# Redesigning a nanobody against a viral AAA domain

Our target was an ATPase dynein-related AAA domain-containing protein from unclassified Caudoviricetes.

Target sequence: MKEKILIIGRPGTGKTDLANVLAELMNYNLVEEVPSAQWLFVNAKPRTVYVSNSITRAEATVYLKDFTVIAVSNL

Starting nanobody, numbered sequentially along the chain: QWQLVESGGGLVQAGGSLRLSCTASGFTLSSRLSGWYRQTAGNEREWVAFIFGSGDINYADSVKGRFTISRDNAKNTVYLQMNSLKPEDTAVYYCATIIRRGSLYKLYWGQGTPVTVSS

Every structure and binding change here was computed by a model, and none was measured.

## The CDR3 and CDR1 loops

We began with L to Y at binder position 104, and predicted affinity held level. Both side chains rested against target D17, so the ring appeared to add little. We kept the leucine.

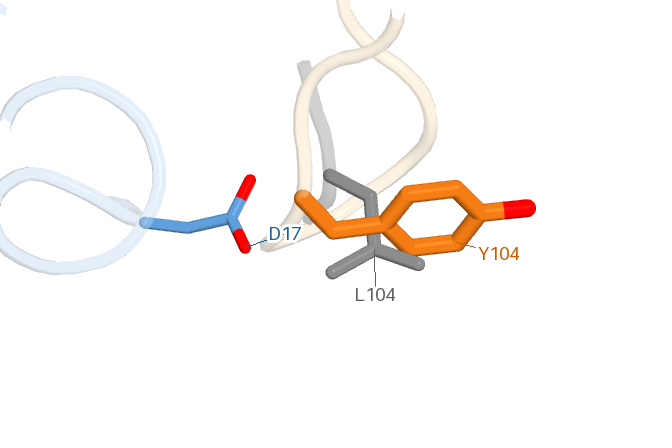
L to Y at position 104 beside target D17, with the old side chain gray, the new one orange and the target blue. Here and below, any dashes link polar atoms that lie close in one sampled model; a bond that most other predictions lack is treated as absent in the text.

The short version for L to I at position 33: better predicted binding. This CDR1 residue met target L22 either way, but binder F52 now reached L22 too. Moving the branch nearer the backbone may have let these hydrophobic groups settle together. This mutant became the current lead.

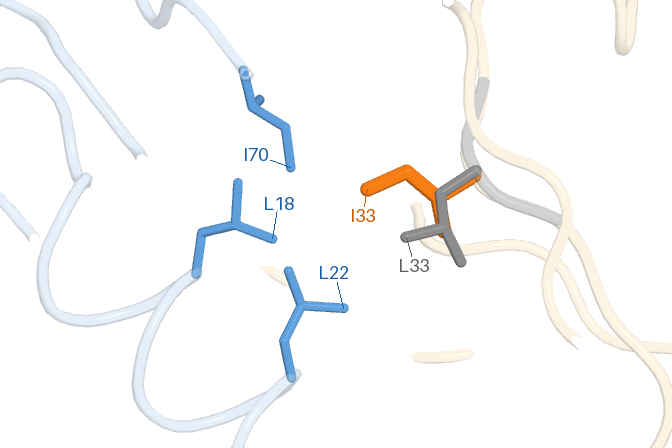
L to I at position 33, with target L18, L22 and I70.

Next came S to E at position 54, R to Q at 100 and L to A at 107, together expected to bind on par with the current lead. E54 formed a salt bridge with target R57, while Q100 gave up arginine's hydrogen bonds to the backbone of target T13 and S73. A107 still touched target L25. Gains and losses may have cancelled, and none of these substitutions was kept.

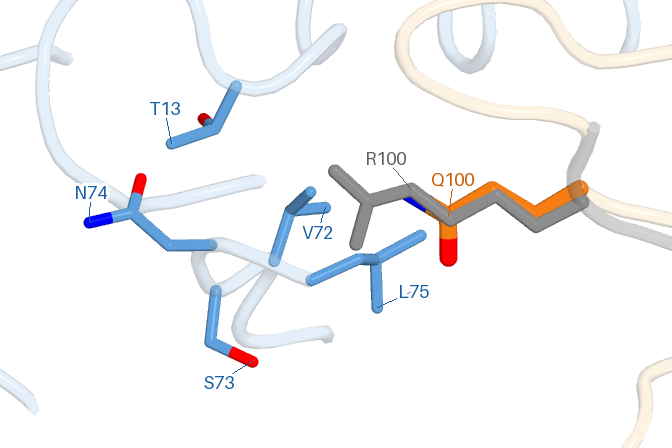
R to Q at position 100, with target T13, S73 and L75.

With I to T at position 98, S to G at 103 and L to I at 104, predicted binding fell sharply. I98 had nestled against target L18 and L22, whereas the smaller, polar threonine only grazed L18. Binder Y105 also lost its backbone hydrogen bond to target D17. Poorer hydrophobic packing was a plausible cause, though no substitution was isolated.

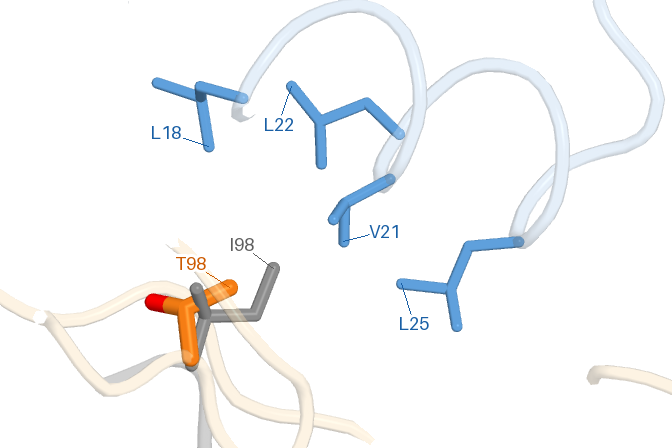
I to T at position 98, with target L18, V21, L22 and L25.

R to G at position 100, alone, gave a loss in predicted affinity. Arginine had bonded to the backbone of target T13 and S73 and leaned on L75. Glycine, with no side chain to span that distance, made no lasting contact.

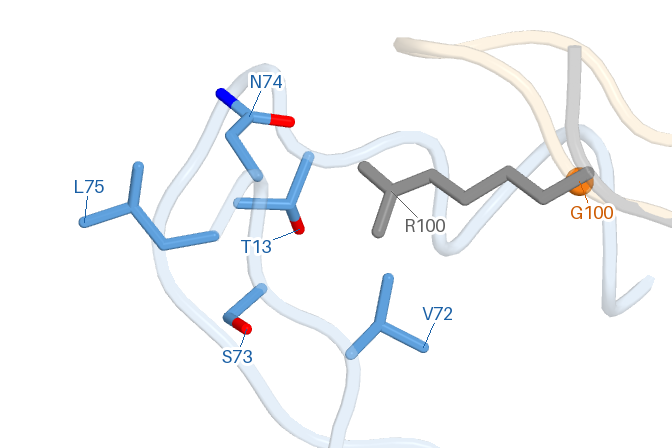
R to G at position 100, with target T13, S73 and L75.

## CDR2, CDR3 and the target helix

The verdict on D to Y at position 56, I to D at 98 and L to V at 107: much worse computed binding. The model could not place this mutant reliably, leaving only the old contacts to reason from. Tyrosine could not reproduce D56's salt bridge to target K2, and aspartate brought a charge to where I98 had met leucines.

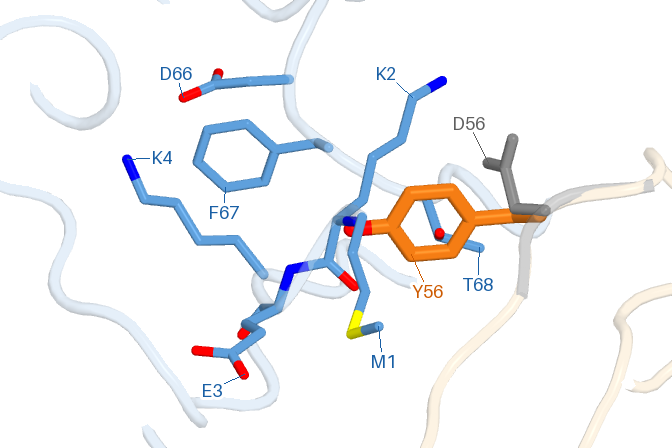
D to Y at position 56, laid onto the earlier design's pose near target K2 and T68.

L to R at position 104 was expected to match the current lead, which stayed in place. You might have anticipated a salt bridge with target D17, but arginine only brushed it. Like the earlier tyrosine, it suggested a tolerant position.

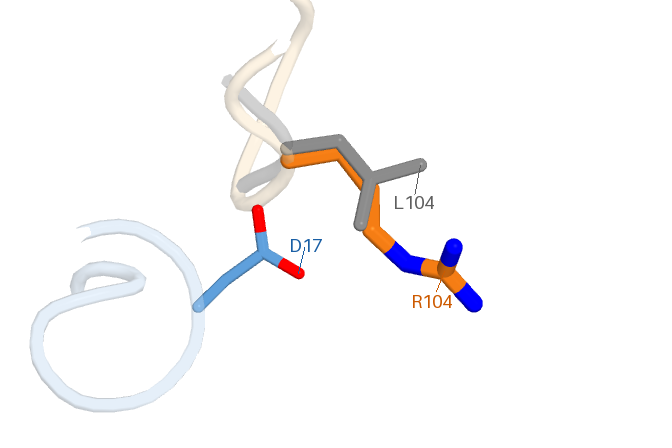
L to R at position 104, beside target D17.

With I to E at position 98, modelled binding dropped steeply, and no dependable pose emerged. Here position 98 alone was responsible. A carboxylate against target L18 and L22 would presumably have to shed water with no polar partner to compensate.

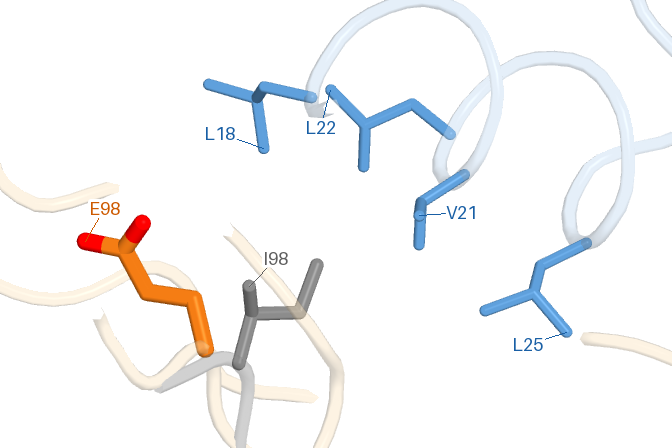
I to E at position 98, with target L18, V21, L22 and L25.

F to V at position 52, I to W at 98 and G to I at 102 brought a large predicted loss. The binding geometry was unresolved. Valine may have been too small for F52's patch of target I5, L22, M26, T68 and I70, and tryptophan too bulky beside the helix.

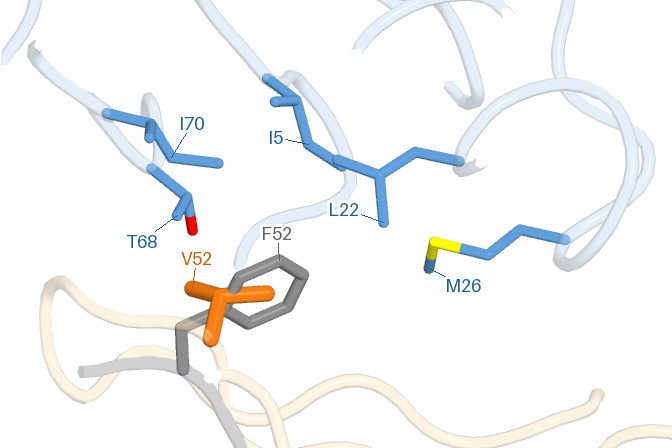
F to V at position 52, laid onto the earlier design's pose near target I5, M26 and I70.

In brief, F to W at position 50, I to Q at 98 and G to W at 102 meant far weaker predicted binding. Again there was no trustworthy pose. A larger ring might have crowded F50's partners, target L25 and M26, while glutamine put a polar amide at a hydrophobic site. Losing the flexible glycine could also have mattered.

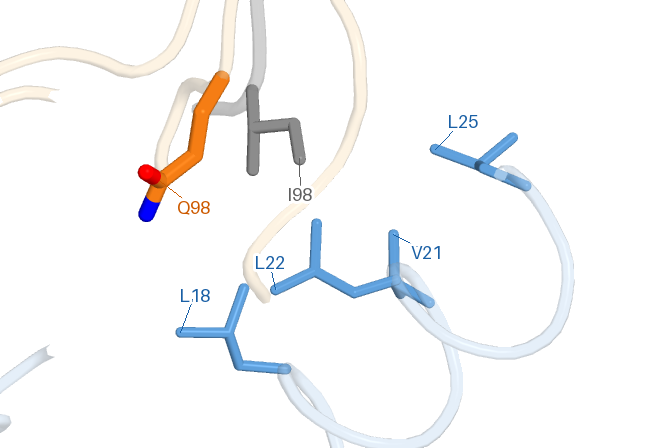
I to Q at position 98, laid onto the earlier design's pose near target L18 and L22.

The mutant with R to S at position 100, S to R at 103 and Y to F at 105 was predicted to bind about as well as the current lead. S100 let go of the target, but R103 hydrogen-bonded to the backbone of target G12, perhaps compensating. F105 preserved tyrosine's contacts and added target V72. We did not carry these forward.

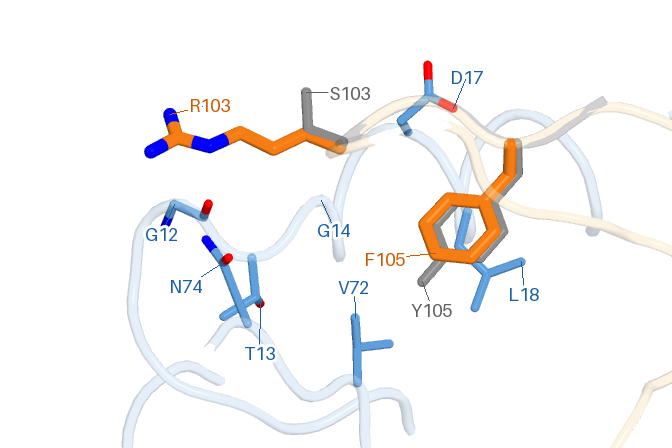
Y to F at position 105 and S to R at 103, with target G12, D17, L18 and V72.

## The target's first strand and neighbouring helix

With N to Q at position 58, S to T at 103 and L to A at 107, predicted binding rose sharply. In CDR2, N58 had hydrogen-bonded to target Y28 and the K2 backbone. Glutamine, one methylene longer, kept Y28, switched to the K4 backbone, added a bond to T68 and gained packing against K2, E3 and I5.

Meanwhile, T103 settled against target T13 and G14, and as A107 drew back from target L25, binder I98 and W109 met it. Glutamine's reach was an attractive explanation, but the substitutions came together, and all three entered the current lead.

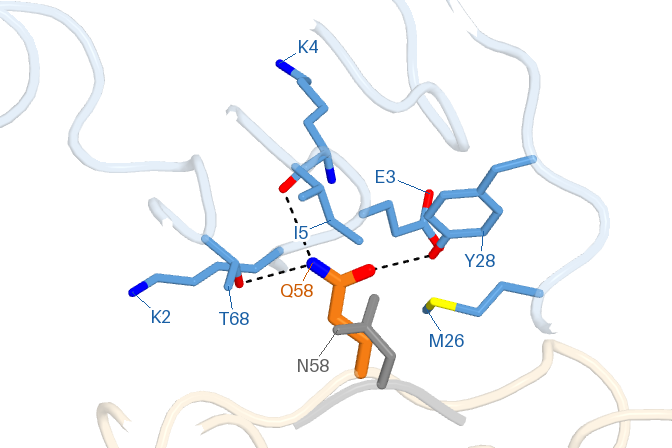
N to Q at position 58, with target K2, K4, Y28 and T68.

I to Y at position 98 produced a large loss in computed affinity. Isoleucine by now touched target L18, V21, L22 and L25, whereas the tyrosine mutant could not be positioned with confidence. The ring probably did not fit against that helix face.

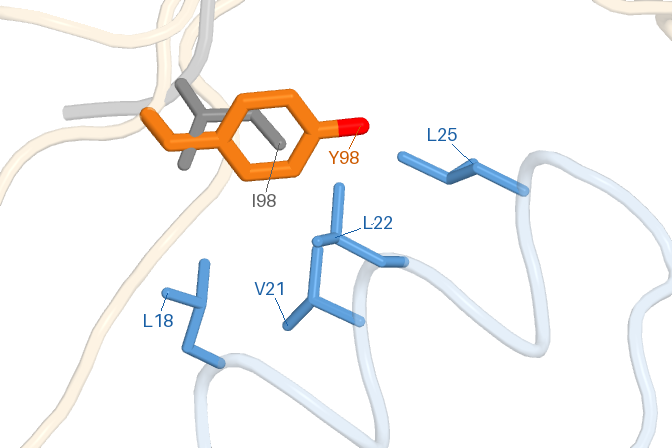
I to Y at position 98, with target L18, V21, L22 and L25.

The short version for I to L at position 98, T to S at 103 and Y to L at 105: much worse modelled binding. L98 lost target L18, S103 lost T13 and G14, and L105 lost G14 and D17. Binder R100's hydrogen bonds to the target backbone went too. CDR3 seemed to have loosened broadly, with no single substitution clearly to blame.

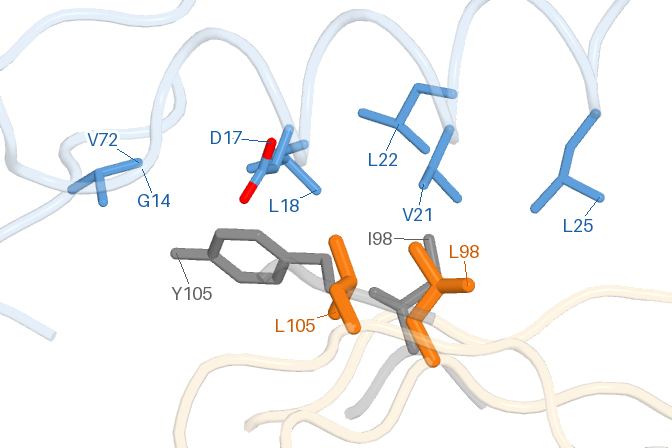
Y to L at position 105 and I to L at 98, with target G14, D17, L18 and V21.

## Along CDR2

S to E at position 54, now alone, was expected to bind on par with the current lead. Serine had made no consistent contact, and glutamate again paired with target R57. That salt bridge may only have repaid the cost of desolvating its charges. Serine stayed.

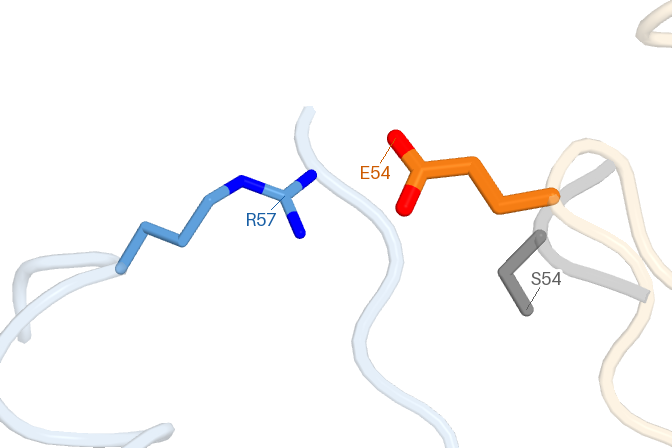
S to E at position 54, beside target R57.

With F to Y at position 52, predicted binding went far down. The ring still met target I5, T68 and I70 but lost M26. Binder Q58 also traded its hydrogen bonds to target T68 and the K4 backbone for the K2 backbone. The added hydroxyl apparently disturbed both the hydrophobic patch and the polar network beside it.

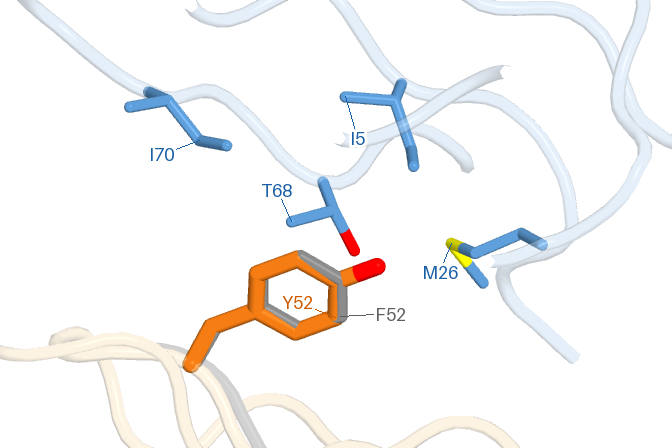
F to Y at position 52, with target I5, M26, T68 and I70.

Q to G at position 58 lowered predicted affinity. The hydrogen bonds to target K4, Y28 and T68 vanished, and glycine merely skimmed M1 and K2. This supported a contribution from the glutamine side chain itself.

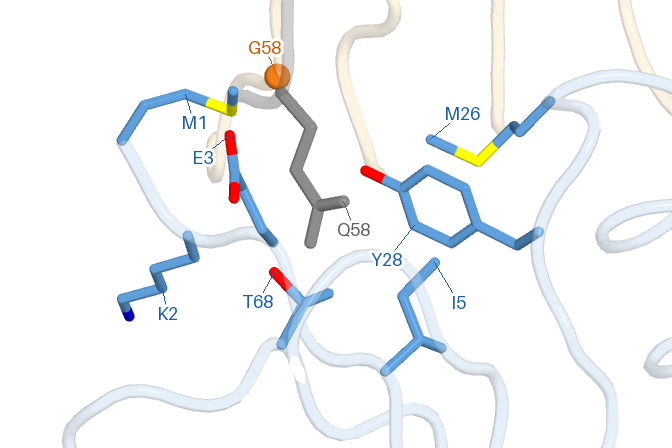
Q to G at position 58, with target K2, I5, Y28 and T68.

The verdict on I to M at binder position 57: better predicted binding. Both residues scarcely reached target K2, so their own contacts did not explain the gain. Elsewhere, binder F50 picked up target L22 and L104 regained D17, while W47 lost its hydrogen bond to the M26 backbone. The effect may have been indirect, and this mutant became the current lead.

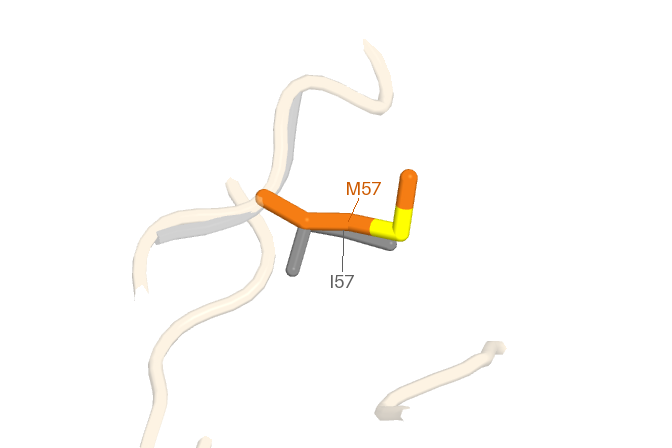
I to M at position 57, with no target residue near enough to draw.

## What the target wanted

That mutant was the best overall, with a confidently modelled interface and far better predicted binding than the start. It carried I33, M57, Q58, T103 and A107.

Final sequence: QWQLVESGGGLVQAGGSLRLSCTASGFTLSSRISGWYRQTAGNEREWVAFIFGSGDMQYADSVKGRFTISRDNAKNTVYLQMNSLKPEDTAVYYCATIIRRGTLYKAYWGQGTPVTVSS

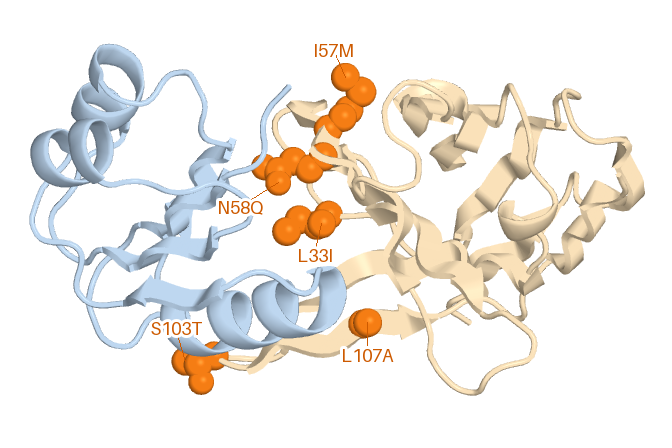
The final complex, with the target pale blue, the binder pale orange and side chains changed from the start as orange spheres.

The predictions favored hydrophobic cover for the target helix and adjoining strands, supplied by binder I33, F50 and F52, with framework Y37 and W47 alongside. They also favored isoleucine at 98. Although it was not among the final model's main contacts, every mutant replacing it fared far worse, including glutamate and tyrosine on their own.

Around that core, they favored polar side chains long enough to reach the target backbone, namely Q58 and R100. The best design also retained D56 against target K2 and an aromatic ring at 105 against target D17 and L18. Positions 54 and 104 were indifferent to the single substitutions tried. The things to avoid, by these predictions, were charge or aromatic bulk at 98, a ring hydroxyl at 52, and glycine at 58 or 100.